# Side-chain replacements in a minibinder against Death on curing protein

The starting design is a 63-residue minibinder that lays two helices across a largely helical face of the Death on curing protein from Eubacterium. The target sequence may represent just one domain.

Target: MIKFNKEKVLLLHKLMSQALDGDVSVKDEELLKEIIGNVYSVYGGAELYPSIEEKAAKLGSSIISNYAFAEGNKGIGMYAMLVFLELNGVKLNLSDDDVYTMGMAVADGSSDYYSLLKWIEKHRSE

Starting design: MKKEEKRRERQRRFNKAQKRRFRAIIRLFTDDPKKIDKAQKKAKKLYSEFIEEILEEDEEEEQ

Computed backbone of the complex, before any changes:
Amino acid sequence: MIKFNKEKVLLLHKLMSQALDGDVSVKDEELLKEIIGNVYSVYGGAELYPSIEEKAAKLGSSIISNYAFAEGNKGIGMYAMLVFLELNGVKLNLSDDDVYTMGMAVADGSSDYYSLLKWIEKHRSE
Amino acid sequence: MKKEEKRRERQRRFNKAQKRRFRAIIRLFTDDPKKIDKAQKKAKKLYSEFIEEILEEDEEEEQ
Repeated sequence: MIKFNKEKVLLLHKLMSQALDGDVSVKDEELLKEIIGNVYSVYGGAELYPSIEEKAAKLGSSIISNYAFAEGNKGIGMYAMLVFLELNGVKLNLSDDDVYTMGMAVADGSSDYYSLLKWIEKHRSE
Repeated sequence: MKKEEKRRERQRRFNKAQKRRFRAIIRLFTDDPKKIDKAQKKAKKLYSEFIEEILEEDEEEEQ
């Protein structure tokens, strides 16, 4: 499994921020580190998020909902999640509207970790 | 040699999938069509620099 650390998420944030001529600054790096570390948390000798899909859903939902970046938290959360899935061999069949709609739903609170996990499983092609 | 060619092929598929998704991701940052088009072109140009660095860090983390 290829893990995502803070540095990989920051690289993706920098890519989008430069592409948009936006603010590349991180509002709270310690929060970002904590969010990403929680994806790999172990409790009672077992991972809280054992599968690739569960880790991806936790990564995406947590980044979107915790506002560690000054701007673009929903975009970066969805992007980091999708990159993580692809790096780890999980392929999704997605339209542009699929990505947009789910990102907005998580950001406005109408969808959560579990909804995002089901969405990943629903769109998985491999 | 075949192992290296197989890695390069997987990387090409990965890069193609990511570039295809840039527009959808950018729509989560802005709803201005002109900004979306500009950012999509710029992201495709910048992307290879960023992904190369991500792949290099993965080799160090295997230890």

Binder helix 1 sets Phe22, Ile25, Leu28 and Phe29 into a mostly nonpolar patch around target Met16, Gly75, Met78 and Tyr79. Helix 2 follows target Leu11, Leu15 and Ala19, with salt bridges at either end.

All structures and binding effects here come from computation, and however plausible, none has been measured. Each round makes replacements in the template, the best design so far.

## Round 1: L28V

Binder Leu28 nestles among target Lys74, Gly75, Met78, Tyr100, Gly103 and Met104, with a backbone hydrogen bond to Lys74. Shortening it through L28V is expected to hurt, so the template stays. Val28 reaches only Tyr100 and Gly103, and the hydrogen bond disappears. In this setting, valine probably leaves the pocket underfilled.

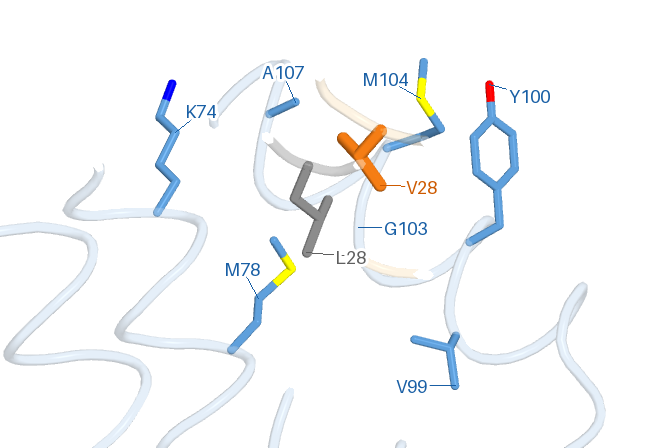
L28V beside target Lys74, Met78 and Tyr100, with the old side chain gray, the new one orange and target residues blue. Each close-up shows one of several predicted models, with close polar atoms joined by dashes; the text goes by what most predictions agree on, which may be fewer bonds.

## Round 2: A24Y, R27L, L28F

These replacements alter Leu28 and two helix 1 neighbors: Ala24, against target Asp96 and Val99, and Arg27, which pairs with target Asp97 and leans on Tyr100. Predicted binding is greatly reduced, and the variant cannot be placed reliably. Two added rings may crowd the site just as a salt bridge is removed.

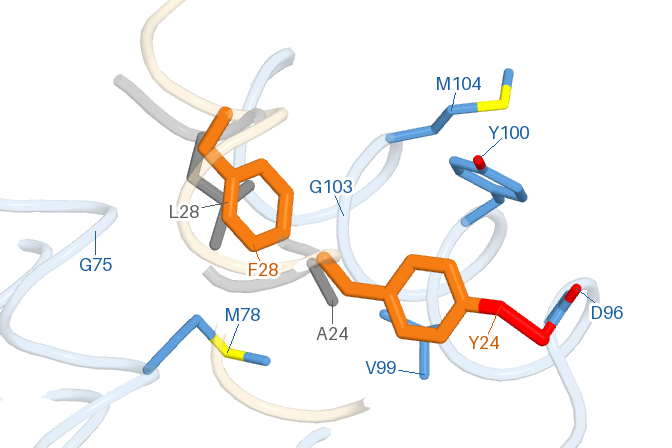
L28F and A24Y near target Met78, Asp96, Val99 and Tyr100.

## Round 3: R23L, F29E, A39E

Binder Arg23 grazes target Asp96, Phe29 covers a patch including target Met16, Leu20 and Gly75, and Ala39 meets target Ala19 and Leu20. The variant is expected to be a much weaker binder. No dependable pose emerges, plausibly because both glutamates would have to shed water against nonpolar surface.

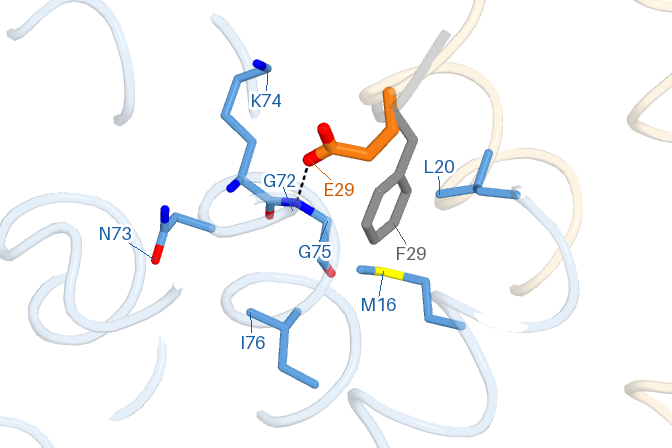
F29E with target Met16, Leu20, Gly72 and Gly75.

## Round 4: D58K

D58K reverses the charge of a helix 2 residue that touches target Ile2 and forms a salt bridge with Lys8. It is predicted to destabilize the complex. Lys58 keeps the Ile2 contact but loses the bridge, suggesting that the charge pairing is useful.

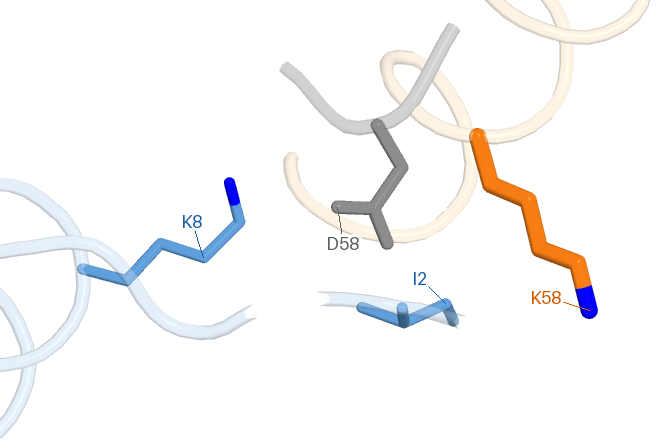
D58K next to target Ile2 and Lys8.

## Round 5: L46Y, Y47K, F50L, E57D

On helix 2, Leu46 contacts target Leu15 and Gln18, while Phe50 spans target Leu11, Lys14 and Leu15. Binder Tyr47 and Glu57 make only glancing contact. Together, the replacements reduce predicted binding. Tyr46 retains the old partners, Lys47 has none that persist, and Asp57 meets target Lys8. Leu50 holds only Leu15, so losing the ring's reach is one likely cost.

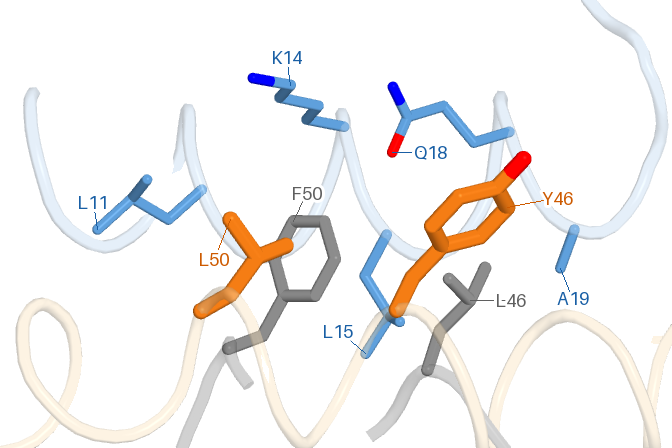
F50L and L46Y along target Leu11, Lys14, Leu15 and Gln18.

## Round 6: R27Y, K38H, A39W

Binder Arg27 and Lys38 form salt bridges with target Asp97 and Asp21, respectively, and Ala39 sits against target Ala19 and Leu20. Replacing all three is expected to hurt badly. The binding arrangement becomes uncertain, perhaps because both charge pairs go and tryptophan cannot fit an alanine's space.

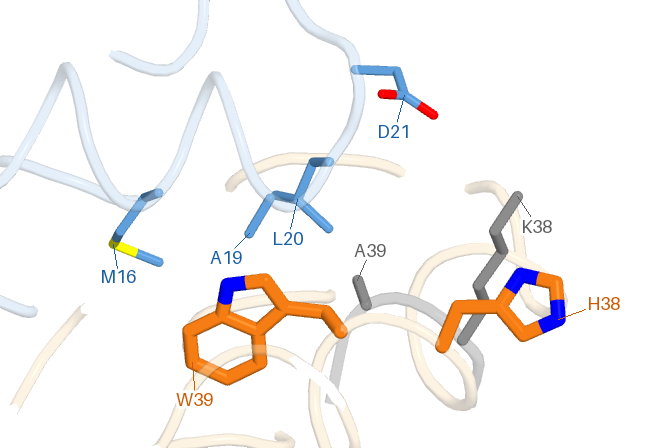
A39W and K38H by target Ala19, Leu20 and Asp21.

## Round 7: R27M

R27M puts a long, neutral side chain where arginine engages target Asp97 and Tyr100. A weaker binder is expected. Met27 still rests on Tyr100, but the salt bridge is gone, as is the backbone hydrogen bond from binder Leu28 to target Lys74. The positive charge appears to add something that packing cannot supply.

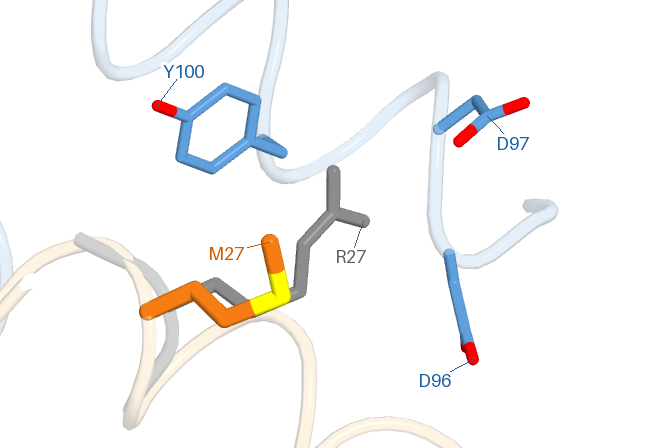
R27M facing target Asp96, Asp97 and Tyr100.

## Round 8: R27K, L28F, K38R, A43F

The salt-bridging binder residues Arg27 and Lys38 trade identities. Phenylalanine replaces both the pocket residue Leu28 and Ala43, which only brushes target Leu15, Met16 and Ala19. Predicted binding is reduced. Yet both bridges survive, Phe28 adds target Val99, and Phe43 settles onto target Leu15, Met16, Ala19 and Tyr79. The backbone hydrogen bond to target Lys74 and some packing elsewhere are lost, so the added bulk may disturb the fit.

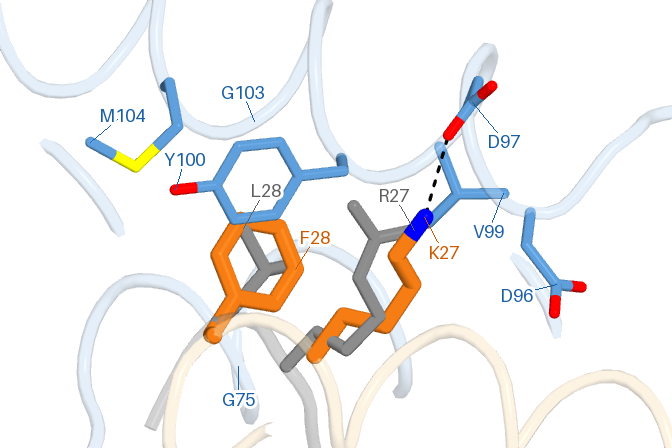
L28F and R27K among target Gly75, Asp97, Val99 and Tyr100.

## Round 9: Q18V, L28K, L46H

Binder Gln18 skims target Tyr79 and Val83, Leu28 fills the pocket by target Met78, and Leu46 lies on target Leu15 and Gln18. This set is predicted to destabilize the complex severely. No trustworthy structure results. Burying lysine in a largely nonpolar pocket, beside target Lys74, is a plausible contributor.

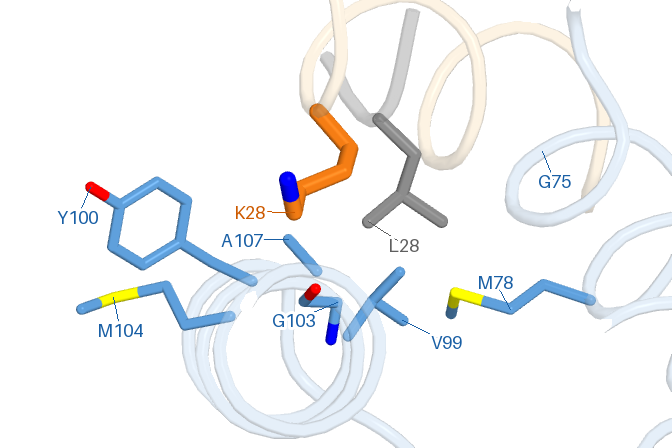
L28K with target Gly75, Met78, Tyr100 and Met104.

## Round 10: Q18N, R21V, L46A, E53D

Binder Gln18 and Leu46 change again, along with Arg21, which hydrogen-bonds to the backbone of target Leu92, and Glu53, which touches target Leu11. Predicted binding falls sharply, leaving the starting design as the template. The pose is unresolved, but every replacement shortens a side chain, which could withdraw support from both helices.

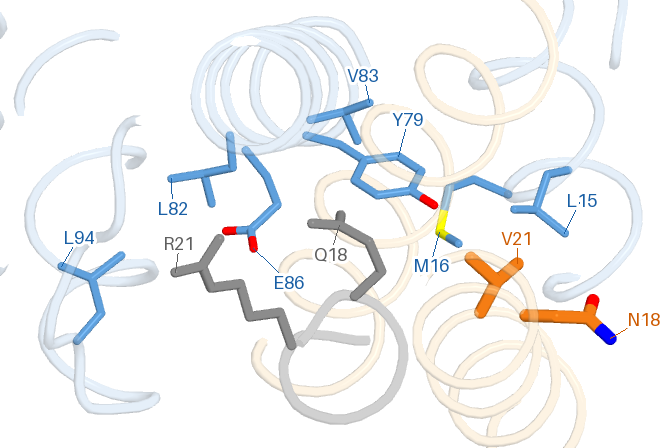
R21V and Q18N, overlaid on the template's pose, near target Tyr79, Leu82 and Glu86.

## Round 11: Q18M, I36T, I54F

Binder Gln18 is only loosely engaged, Ile36 has no lasting target contact, and Ile54 touches just target Leu11. The variant is expected to be a stronger binder and becomes the template. Met18 packs against target Leu12 and Val83 and makes a backbone hydrogen bond to Tyr79. Phe54 spreads over target Phe4, Lys8, Leu11 and Leu12, while Thr36 stays off the interface. Fuller nonpolar coverage is the likely benefit, though the individual effects cannot be separated.

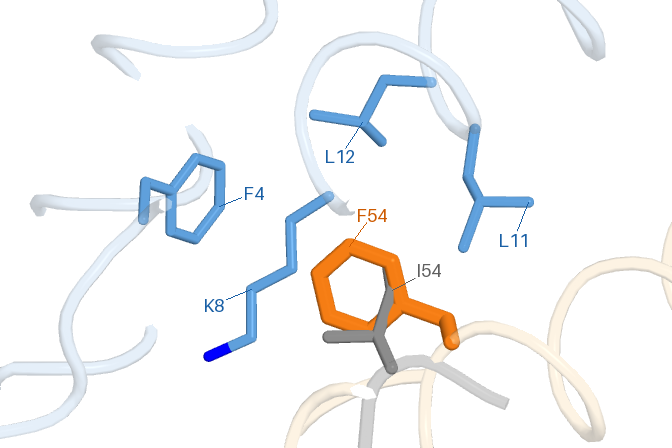
I54F amid target Phe4, Lys8, Leu11 and Leu12.

## Round 12: I25V, A39P, E61R

In the new template, Ile25 contacts target Met16, Gly75, Met78 and Tyr79. Binder Ala39 meets target Ala19 and Leu20, and Glu61 hydrogen-bonds to target Asn5. The replacements are expected to hurt. Val25 loses Gly75, Pro39 loses Ala19, and Arg61 makes no steady contact. Proline may also distort helix 2.

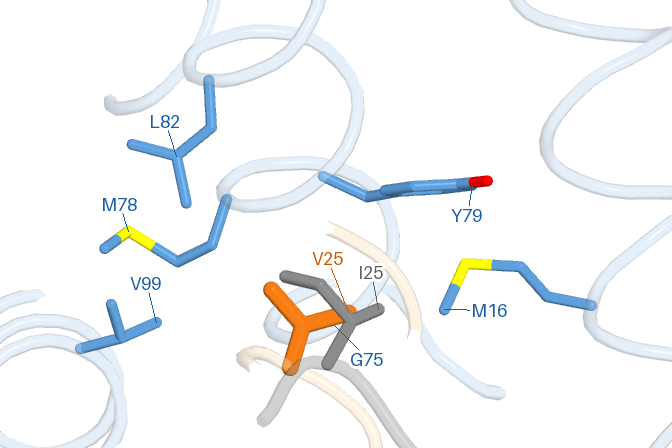
I25V opposite target Met16, Gly75, Met78 and Tyr79.

## Round 13: A39G, A43T, L46A

Binder Ala39 and Leu46 together cover target Gln18, Ala19 and Leu20, with Ala43 making light contact between them. A much weaker binder is predicted. Gly39 hardly reaches its partners, Thr43 finds target Met16, and Ala46 shifts to target Leu15. Thinner packing and glycine's poor helix-forming tendency could both contribute.

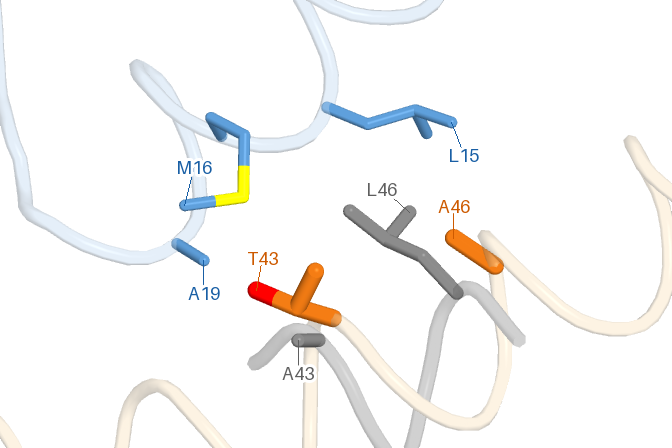
L46A and A43T near target Leu15, Met16 and Ala19, with the template overlaid on the variant's pose.

## Round 14: A17V

Ala17 on helix 1 lies against target Glu86 and Leu87. A17V alone is predicted to destabilize the complex greatly. Val17 contacts target Val83 and Glu86 but leaves Leu87, and binder Arg13 loses its hydrogen bond to the Leu87 backbone. The branched side chain probably prevents the helix from seating as closely.

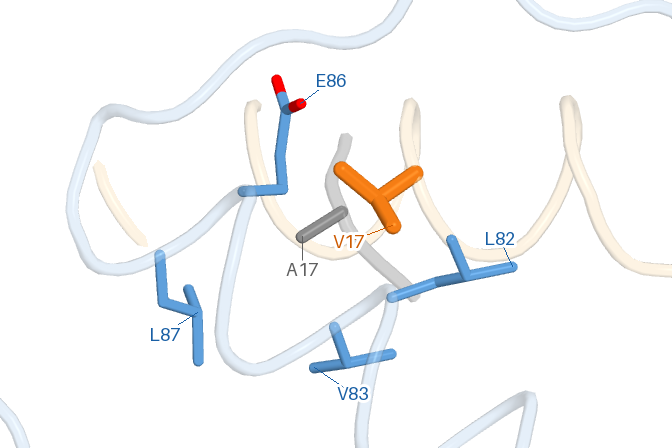
A17V beside target Val83, Glu86 and Leu87.

## Round 15: I25A

I25A trims the binder side chain touching target Met16, Gly75, Met78 and Tyr79 to a methyl group. Predicted binding is improved, and the replacement joins the template. Ala25 keeps only Met16 and Tyr79, but its neighbors gain: Arg21 reaches target Tyr79, Arg23 pairs with target Asp96, and Ile26 meets target Met16. A small, helix-favoring residue may let helix 1 settle better. The valine in round 12 was still branched and came with other replacements.

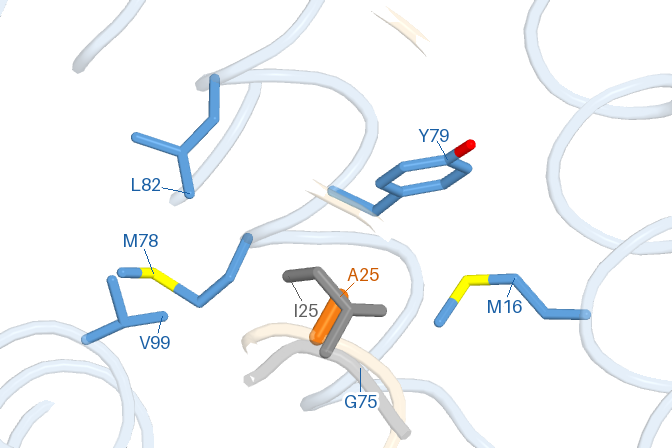
I25A with target Met16, Met78 and Tyr79.

## Round 16: R27M, L46V, F54D, D58M

Binder Arg27 and Asp58 pair with target Asp97 and Lys8. Leu46 covers target Leu15, Gln18 and Ala19, and Phe54 occupies the patch around target Phe4 and Leu12. This combination is expected to hurt considerably. Met27 loses its salt bridge, Val46 loses Ala19, and neither Asp54 nor Met58 holds onto the target. Putting a charge on the nonpolar patch likely compounds the loss of both bridges.

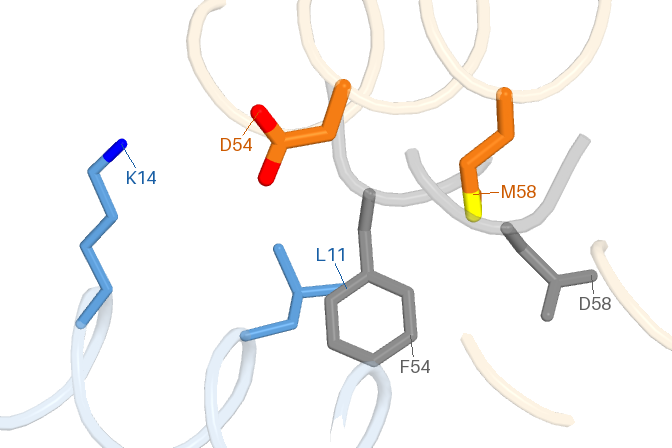
F54D and D58M with target Leu11 and Lys14, the template superimposed on the variant's pose.

## Round 17: F14E, A25E, F50Y, D58E

Binder Phe14 touches target Ile2 and Leu87, and Ala25 faces target Met16 and Tyr79. On helix 2, Phe50 stretches from target Leu11 to Gln18, and Asp58 pairs with target Lys8. Predicted binding is strongly reduced. Glu14 loses Ile2, Tyr50 keeps only target Leu11 and Leu15, and Glu58 disengages despite retaining its charge. Glu25 adds target Met78, but a carboxylate in such nonpolar surroundings is probably costly.

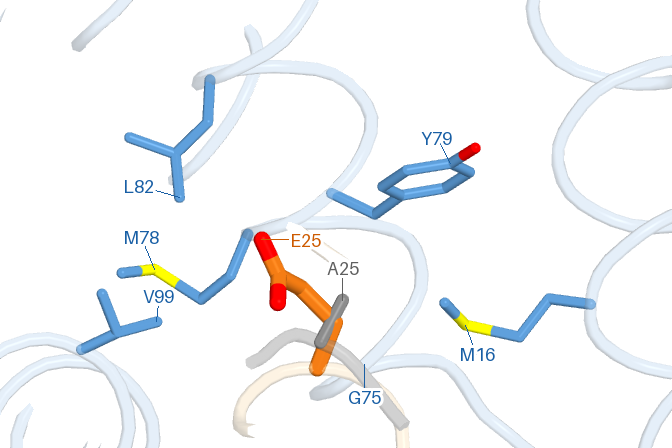
A25E among target Met16, Met78, Tyr79 and Leu82.

## Round 18: L28V, F29Q, K35I, K38R

Binder Leu28 occupies the pocket by target Met78, and Phe29 contacts target Met16, Leu20, Gly72 and Gly75. Lys35 and Lys38 merely graze target Leu20 and Asp21. The replacements are predicted to stabilize the complex, and all are carried forward.

Val28 contacts target Lys74, Gly75, Met78, Val99 and Gly103. Gln29 hydrogen-bonds to the Gly75 backbone, and binder Asp31 gains contact with target Tyr100. Ile35 remains marginal, and Arg38 has no steady partner. L28V alone was expected to hurt in round 1, so its effect may depend on context, with Ala25 or Gln29 perhaps letting valine sit deeper.

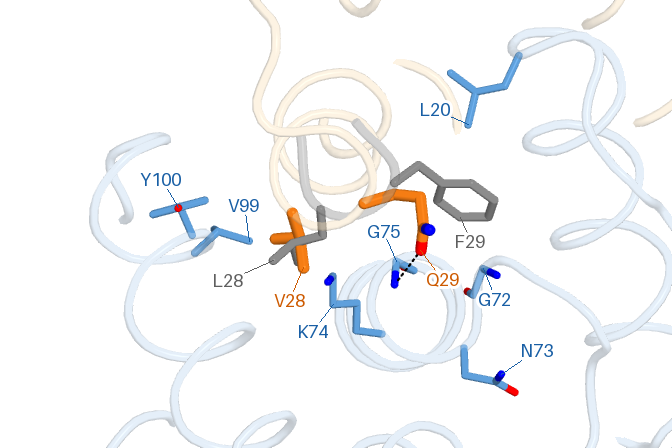
L28V and F29Q near target Gly72, Lys74, Gly75 and Val99.

## The resulting design

The best design comes from round 18 and carries Q18M, I25A, L28V, F29Q, K35I, I36T, K38R and I54F. It is expected to be a much stronger binder than the starting design, and its interface is modelled with confidence.

Final design: MKKEEKRRERQRRFNKAMKRRFRAAIRVQTDDPKITDRAQKKAKKLYSEFIEEFLEEDEEEEQ

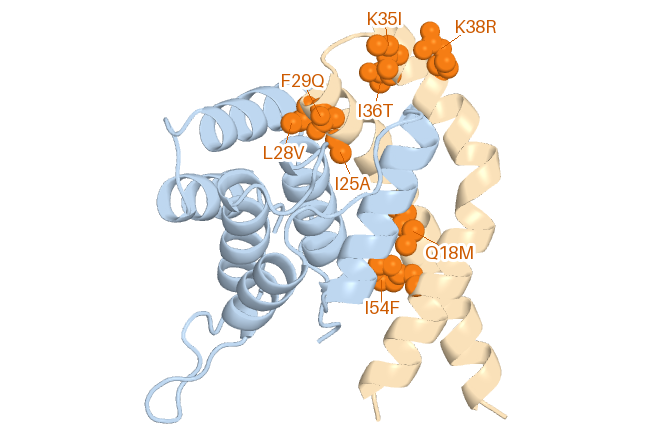
The final complex, with the target pale blue, the binder pale orange and side chains that differ from the start as orange spheres.

## What this target wants

The predictions favor small side chains where helix 1 approaches the target closely. Alanine at binder positions 17 and 25 has the clearest support, since each position was varied alone. Larger nonpolar residues suit the surface around target Leu11, Leu12 and Leu15, which binder Met18, Phe22, Leu46, Phe50 and Phe54 cover, though the evidence here rests on contacts and grouped replacements. Near target Gly75, the favored combination is an aliphatic residue at 28, sized to suit its neighbors, and a glutamine at 29 that bonds to the target backbone.

At the edges, the predictions favor a positive residue at binder position 27 for target Asp97, and aspartate at 58 for target Lys8. They disfavor breaking those pairs or placing valine at 17. Designs that put charges at binder positions 25, 28, 29 or 54, shrink Leu46 or replace Ala39 are also predicted to bind more weakly, although those changes always came with others.